Substitutions in a minibinder against a thioredoxin-dependent peroxiredoxin

The target is a thioredoxin-dependent peroxiredoxin from Actinomycetes, an enzyme that reduces peroxides. Its sequence is: MTTRLSPTDLAPEFSLPVAGGGTISSADLSGKRAIVYFYPAASTPGCTTQACDFRDSLASLQGAGFTVVGISPDPVAKLESFVTSEHLTFPLASDEDKSVATAFGAYGEKKLYGKVVTGIIRSTFVIDAEGRIELAQYNVRATGHVAKLRRDLGIDAA

The site combines a strand-loop-strand segment with neighbouring loops and helices, and faces a 66-residue helical minibinder. The starting binder sequence is: SSFLKEIARAFFEIIKGMTREQLEEFVDLLVGLVEQLQKRYKSKEMEQLQRMMYEIFEEQKEERKD

The predicted pose of the binder on its target:
Amino acid sequence: MTTRLSPTDLAPEFSLPVAGGGTISSADLSGKRAIVYFYPAASTPGCTTQACDFRDSLASLQGAGFTVVGISPDPVAKLESFVTSEHLTFPLASDEDKSVATAFGAYGEKKLYGKVVTGIIRSTFVIDAEGRIELAQYNVRATGHVAKLRRDLGIDAA
Amino acid sequence: SSFLKEIARAFFEIIKGMTREQLEEFVDLLVGLVEQLQKRYKSKEMEQLQRMMYEIFEEQKEERKD
């Protein structure tokens, strides 16, 4: 069983390649509040809906003091295609070996119609400016997630 | 360019018409097969297909609510 994170835990450190070149690291996020989300597979309908919802909310989220990073096991080339086809405007990082997802508790057992499988658990974290978990949400829905997150963060009225 | 995207769309259309019982049987068989193939061959393409298939089944679960 992968250990899940709770508010006040130190966020796992990471350094991952990103679509468009270069890397993004936990050090790059320091000093600002960050939304880091894990999704199973680029270019699937649900993952596309979620990414497009983050894109559409990006100005509002940034205005509230948040940066946004999406993480999946897809290779950088696939993420670059995803960014281009869906006109995404925030970094997508590649965690091919799933080590960062595992450290966040975003990789583990889940059920598909009663069948137990191991895979990426759709998850969202808010990391404060000091690198501690402020919010940890596991098993989130693709549809409607960003709207719910905005309410949970106090960006939209409840 | 995505042959895998086209396969995923066709797959989604096929499972969309199944009953809950048919989906349970299909998921058990297909997930088991894909897991065995991924374990044996460990190709990038198989790993991507596995993640896409799991996500499509999860999307059906979210839609059906049964």

The target's strand-loop-strand segment presents Leu112, Tyr113 and Val117, flanked by Lys110 and Lys115. Nearby lie the stretch from Pro40 to Cys47 and the charged residues Asp74, Lys98, Arg122 and Arg141. All structures and binding effects described here are computational predictions, not measurements. Each round modifies the parent sequence, meaning the best design so far.

Round 1 changes binder Lys61 to Glu and Glu62 to Asn in the third helix, where the old residues touch target Tyr113 and Arg141, respectively. Should these substitutions be made, recognition of the target is predicted to improve. Glu61 adds a hydrogen bond to the Tyr113 backbone, Asn62 stays against Arg141, and binder Gln60 and Arg64 also reach Tyr113. A fuller grip on this loop may explain the gain, although neither substitution is tested alone. Both enter the parent sequence.

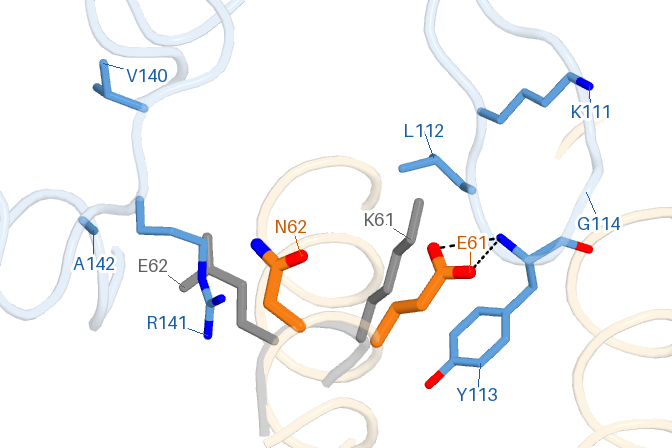
Lys61 to Glu and Glu62 to Asn near target Tyr113 and Arg141, with old side chains gray, new ones orange and target residues blue. Each close-up shows one of several predicted models, with close polar atoms joined by dashes; the description keeps to bonds found in a majority of the models.

Round 2 changes Arg20 to Asp, Leu23 to Lys and Val27 to Lys in the binder's second helix. All three rest against target Tyr113, and Val27 also meets Leu112. The computed verdict is a severely impaired binder. Positions 20 and 23 lose steady contact, and Lys27 keeps only Tyr113. The lysines probably replace a nonpolar seat for the aromatic ring with charges that are costly to bury.

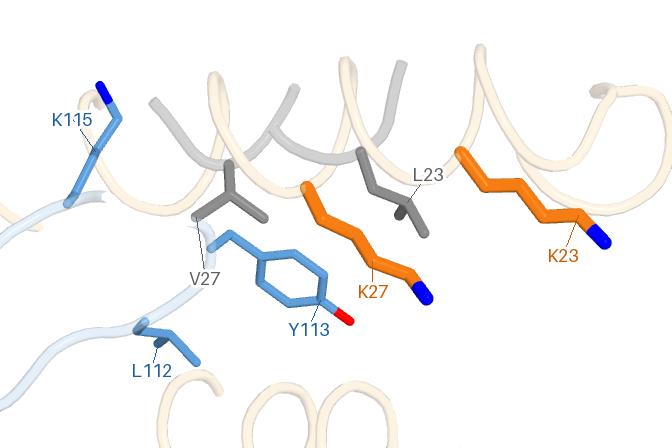
Val27 to Lys and Leu23 to Lys beside target Leu112, Tyr113 and Lys115.

Round 3 changes binder Glu24 to Gln, Tyr54 to Phe and Asn62 to Gln. On the target, Glu24 touches Tyr113, Tyr54 covers Leu112 and Val117, and Asn62 meets Arg141. In this variant, predicted recognition is poorer than in the parent sequence. Phe54 keeps both partners and Gln24 gains a hydrogen bond to the Tyr113 backbone, but Gln62 only grazes Arg141 and binder Gln60 loses its bond to Tyr113. These losses, or the missing tyrosine hydroxyl, may be responsible.

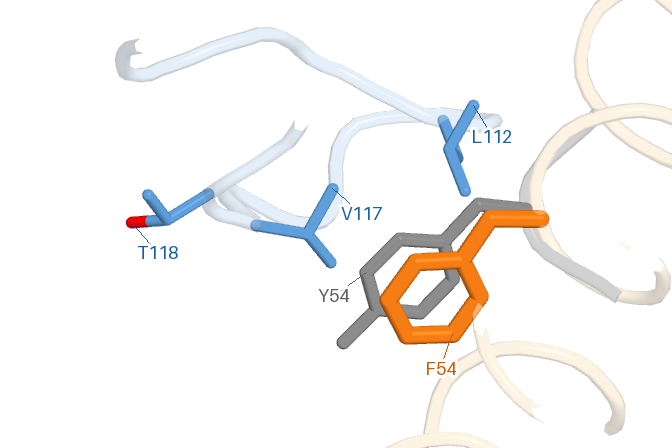
Tyr54 to Phe beside target Leu112, Val117 and Thr118.

Round 4 changes binder Glu24 to Lys and Glu47 to Gln. The first lies against target Tyr113, while the second, in the third helix, forms a salt bridge with target Lys98. The variant's modelled engagement with the target likely fades. Lys24 still touches Tyr113, but Gln47 has no stable partner. The lost bridge is a plausible cause, as is making the binder more positive beside a lysine-rich surface.

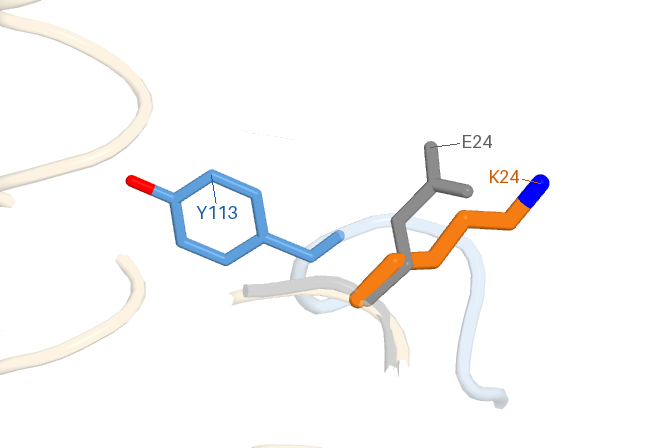
Glu24 to Lys beside target Tyr113.

Round 5 changes binder Arg20 to Gly, Tyr54 to Glu and Glu58 to Lys. Arg20 touches target Tyr113, Tyr54 covers Leu112 and Val117, and Glu58 bridges to Lys110 while touching Leu112. With these substitutions, recognition is expected to deteriorate sharply. The binder cannot be placed reliably, so its new contacts are unknown. A carboxylate against a hydrophobic patch and a lysine facing another lysine would both be unfavorable.

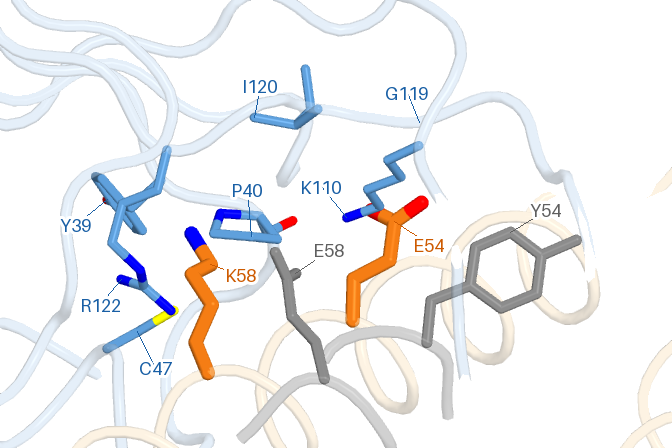
Tyr54 to Glu and Glu58 to Lys, overlaid on the parent's pose, with target Pro40, Lys110, Ile120 and Arg122.

Round 6 changes binder Leu23 to Phe, Lys44 to Tyr and Gln60 to Leu. Leu23 touches target Tyr113, Gln60 hydrogen-bonds to it, and Lys44 pairs with target Glu96. The predicted verdict is a greatly impaired binder. Phe23 remains on Tyr113, Leu60 bonds to it through its own backbone, and Tyr44 trades the salt bridge for contact with target Pro75. Binder Val27 leaves target Leu112, perhaps because the bulkier Phe23 shifts the second helix, though the lost polar interactions may also matter.

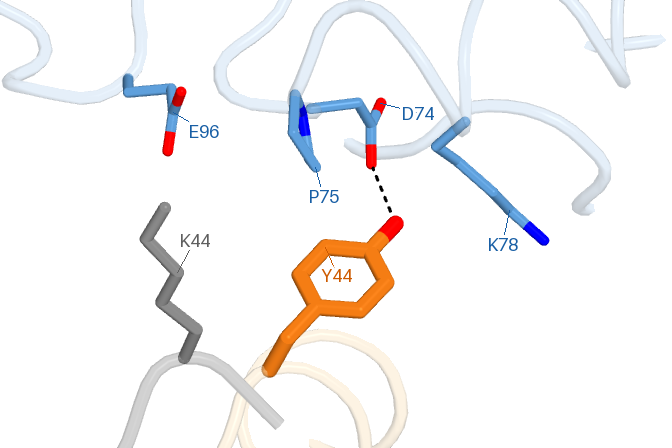
Lys44 to Tyr among target Asp74, Pro75, Lys78 and Glu96.

Round 7 changes binder Tyr54 to Phe, Glu55 to Gln and Glu61 to Pro. Tyr54 covers target Leu112 and Val117, Glu61 holds Tyr113, and Glu55 lies against Pro40, Thr44 and Cys47 while bridging to Arg122. Computed recognition is far poorer than in the parent sequence, and no dependable binding arrangement emerges. Gln55 removes the charge that complements Arg122, and proline may distort the third helix. Either could account for the decline.

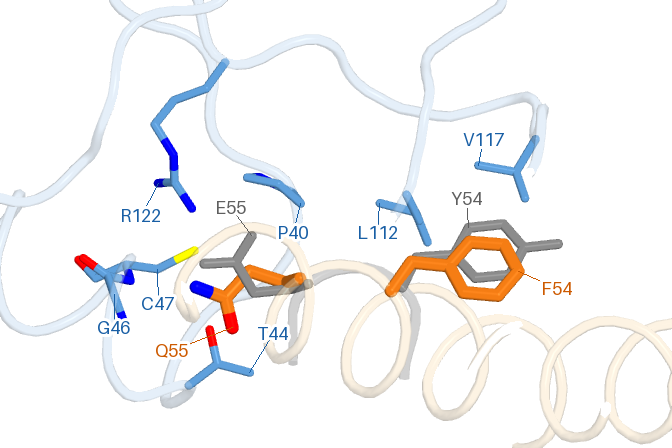
Glu55 to Gln and Tyr54 to Phe with target Thr44, Cys47, Leu112, Val117 and Arg122.

Round 8 changes binder Tyr54 to Arg, Glu61 to Gln and Arg64 to Asn. Tyr54 sits on target Leu112 and Val117, and the other two touch Tyr113. Predicted engagement likely fades a great deal. The binder's position is too uncertain to assign contacts. Arginine plausibly suits neither the hydrophobic patch nor the lysines around it, but its effect cannot be separated from the changes near Tyr113.

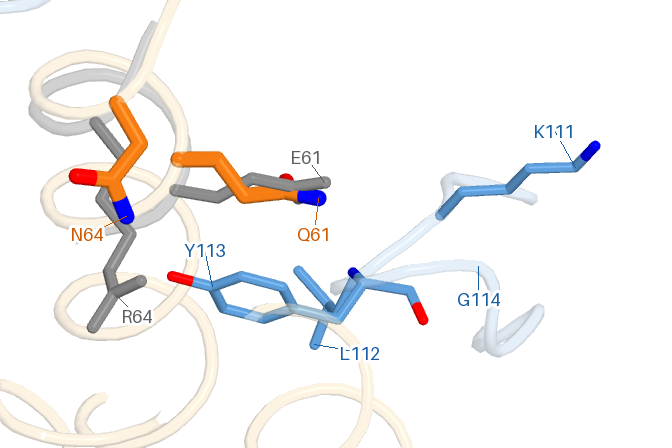
Glu61 to Gln and Arg64 to Asn, overlaid on the parent's pose, beside target residues Lys111 through Gly114.

Round 9 changes binder Phe57 to Val and Glu63 to Ala, both in the third helix. Phe57 leans on target Leu112, and Glu63 only brushes Arg141. Should both be made, recognition is predicted to continue essentially unaltered. Val57 touches Leu112 and Tyr113, while Ala63 makes no lasting contact. A smaller hydrophobic residue apparently suffices at position 57. The parent sequence is retained.

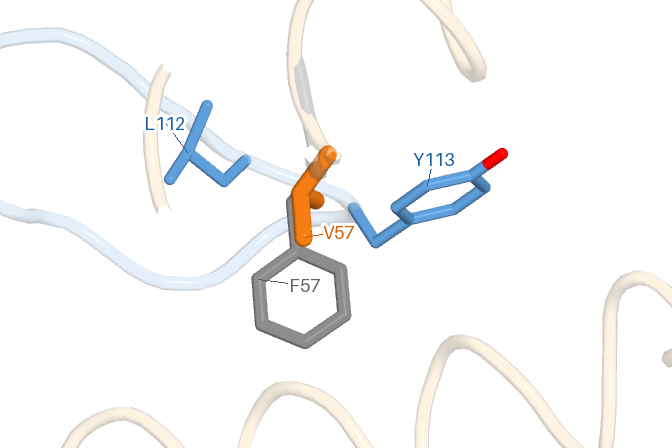
Phe57 to Val beside target Leu112 and Tyr113.

Round 10 changes binder Tyr54 to Val, Glu58 to Gln and Asn62 to Gly. Their target partners are Leu112 and Val117 for Tyr54, Lys110 and Leu112 for Glu58, and Arg141 for Asn62. The modelled verdict is a strongly impaired binder. Val54 no longer reaches Val117, Gln58 exchanges the salt bridge to Lys110 for a hydrogen bond, and Gly62 meets Arg141 only through its backbone. Reduced hydrophobic cover, lost charge pairing and a more flexible helix may all contribute.

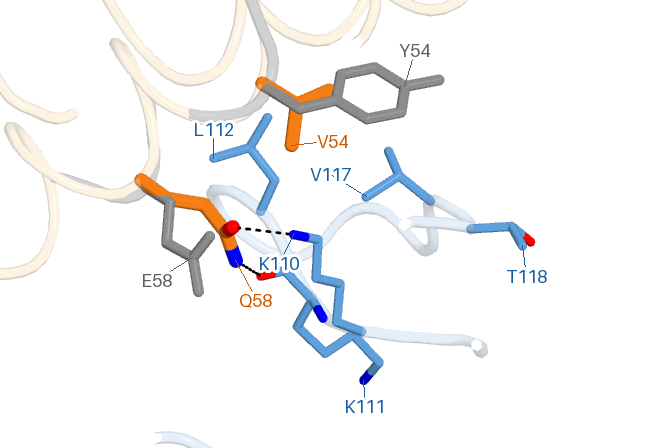
Glu58 to Gln and Tyr54 to Val beside target Lys110, Leu112 and Val117.

Round 11 changes Leu4 to Phe in the binder's first helix, together with Glu63 to Ala. The old residues make only glancing contact with target Lys78 and Arg141, respectively. Predicted recognition is about equal to that of the parent sequence. Phe4 still just skims Lys78 and Ala63 has no regular partner, suggesting that both positions are peripheral. Neither substitution is kept.

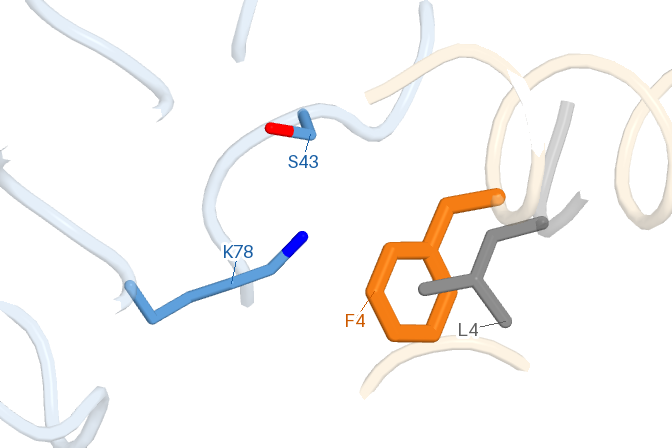
Leu4 to Phe near target Ser43 and Lys78.

Round 12 changes binder Phe26 to Leu, Asp28 to Ala and Glu55 to Asp. In the second helix, Phe26 has no consistent target contact and Asp28 bridges to target Lys115. Glu55 pairs with target Arg122 beside Pro40, Thr44 and Cys47. The variant's computed engagement likely intensifies. Asp55 gives up Cys47, keeps the other partners and adds a hydrogen bond to Thr44, while neither Leu26 nor Ala28 holds the target. Binder Phe12, Met52 and Ile56 gain contacts with target Pro45, Ala41 and Thr44, respectively. The shorter acid may let the binder settle closer, although its contribution is not isolated. All three substitutions enter the parent sequence.

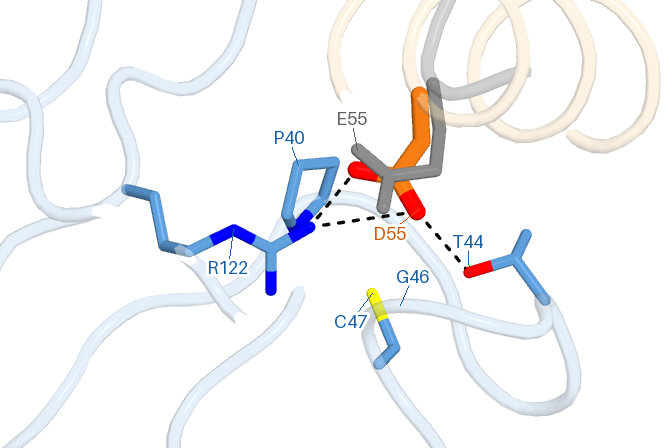
Glu55 to Asp among target Pro40, Thr44, Gly46, Cys47 and Arg122.

Round 13 changes binder Lys5 to Arg and Glu47 to Asp. The old residues form salt bridges with target Glu86 and Lys98, respectively. With this pair in place, recognition is expected to stay much the same. Arg5 instead touches target Ser43 and hydrogen-bonds to Ser85, while Asp47 preserves the Lys98 bridge, which seems to accept either acid. The parent sequence stands.

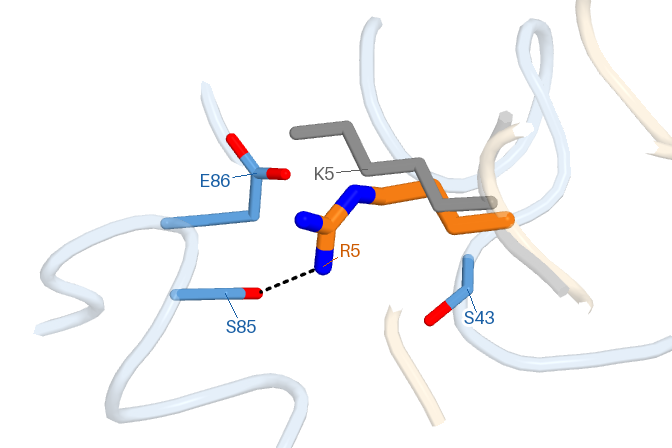
Lys5 to Arg near target Ser43, Ser85 and Glu86.

Round 14 changes binder Phe12 to Asp, Glu47 to Asp and Asp55 to Ser. Phe12 rests on target Pro45, Glu47 pairs with Lys98, and Asp55 engages Pro40, Thr44 and Arg122. The predicted verdict is an impaired binder. Asp12 leaves Pro45, Asp47 keeps its bridge, and Ser55 retains the Thr44 hydrogen bond but loses Arg122. Since Asp47 is tolerated in round 13, the cost probably comes from position 55, position 12 or both.

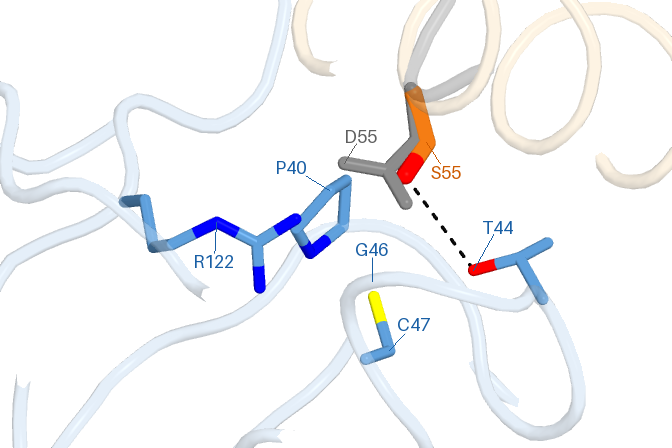
Asp55 to Ser among target Pro40, Thr44, Gly46, Cys47 and Arg122.

Round 15 changes binder Leu23 to Phe and Glu47 to Met, replacing residues that contact target Tyr113 and Lys98, respectively. Modelled recognition is much poorer than in the parent sequence. Met47 cannot form the salt bridge. Phe23 stays on Tyr113, but binder Arg20 leaves that ring and Val27 again leaves target Leu112. The resemblance to round 6 suggests crowding at position 23, possibly compounded by the missing acid.

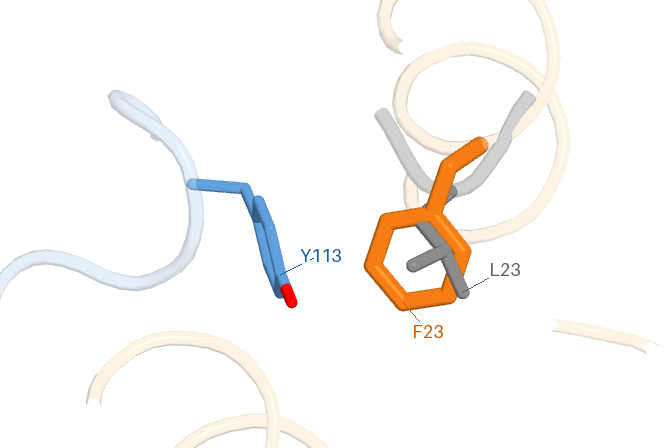
Leu23 to Phe beside target Tyr113.

Round 16 changes binder Phe12 to Glu, Arg20 to Asp and Gly32 to Pro. Phe12 touches target Pro45, Arg20 touches Tyr113, and Gly32, in the second helix, has no steady partner. Predicted engagement likely remains steady. Glu12 still meets Pro45, Pro32 reaches target Lys115, and Asp20 scarcely contacts Tyr113. Unless the effects offset one another, this points to the two lysines in round 2 and to Ser55 in round 14 as the likelier liabilities. These substitutions are not carried forward.

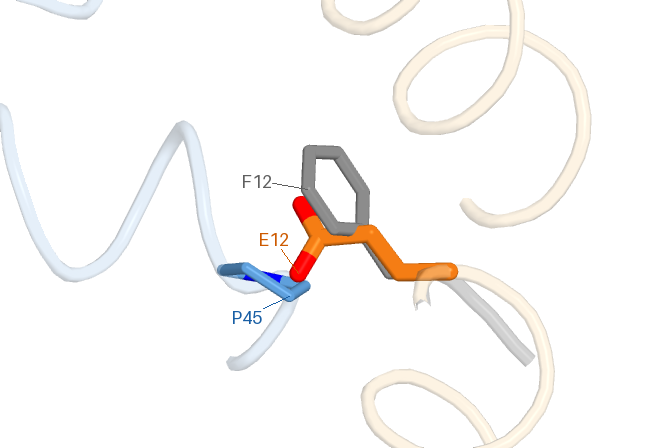
Phe12 to Glu beside target Pro45.

The best design overall comes from round 12 and is predicted to bind far better than the start. It combines Phe26 to Leu, Asp28 to Ala, Glu55 to Asp, Lys61 to Glu and Glu62 to Asn, and its interface is modelled with confidence. Its sequence is: SSFLKEIARAFFEIIKGMTREQLEELVALLVGLVEQLQKRYKSKEMEQLQRMMYDIFEEQENERKD

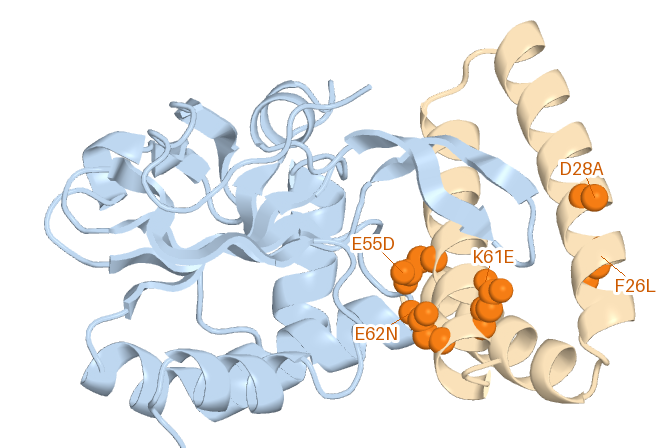
The final complex, with the target pale blue, the binder pale orange and side chains that differ from the start as orange spheres.

The predictions favor a binder that surrounds target Leu112, Tyr113 and Val117 with two helices. Moderately sized aliphatic residues suit binder positions 23 and 27, tyrosine suits position 54, and Glu61 and Arg64 supply hydrogen bonds to Tyr113. Every variant replacing Tyr54 fares worse, although always with other substitutions present.

The predictions also favor acids facing the target's basic residues: Glu or Asp at binder position 47 for Lys98, Asp at 55 for Arg122 and nearby Thr44, and Glu at 58 for Lys110. Binder Arg51 pairs with target Asp74 but is never varied, while the salt bridge from position 28 appears dispensable. Binder positions 4, 5, 12, 20, 57 and 63 tolerate at least some change. The predictions argue against lysines at 23 and 27, extra bulk at 23, small or charged residues at 54, and removing the acids at 47, 55 or 58, and they suggest caution with proline or glycine near the end of the third helix.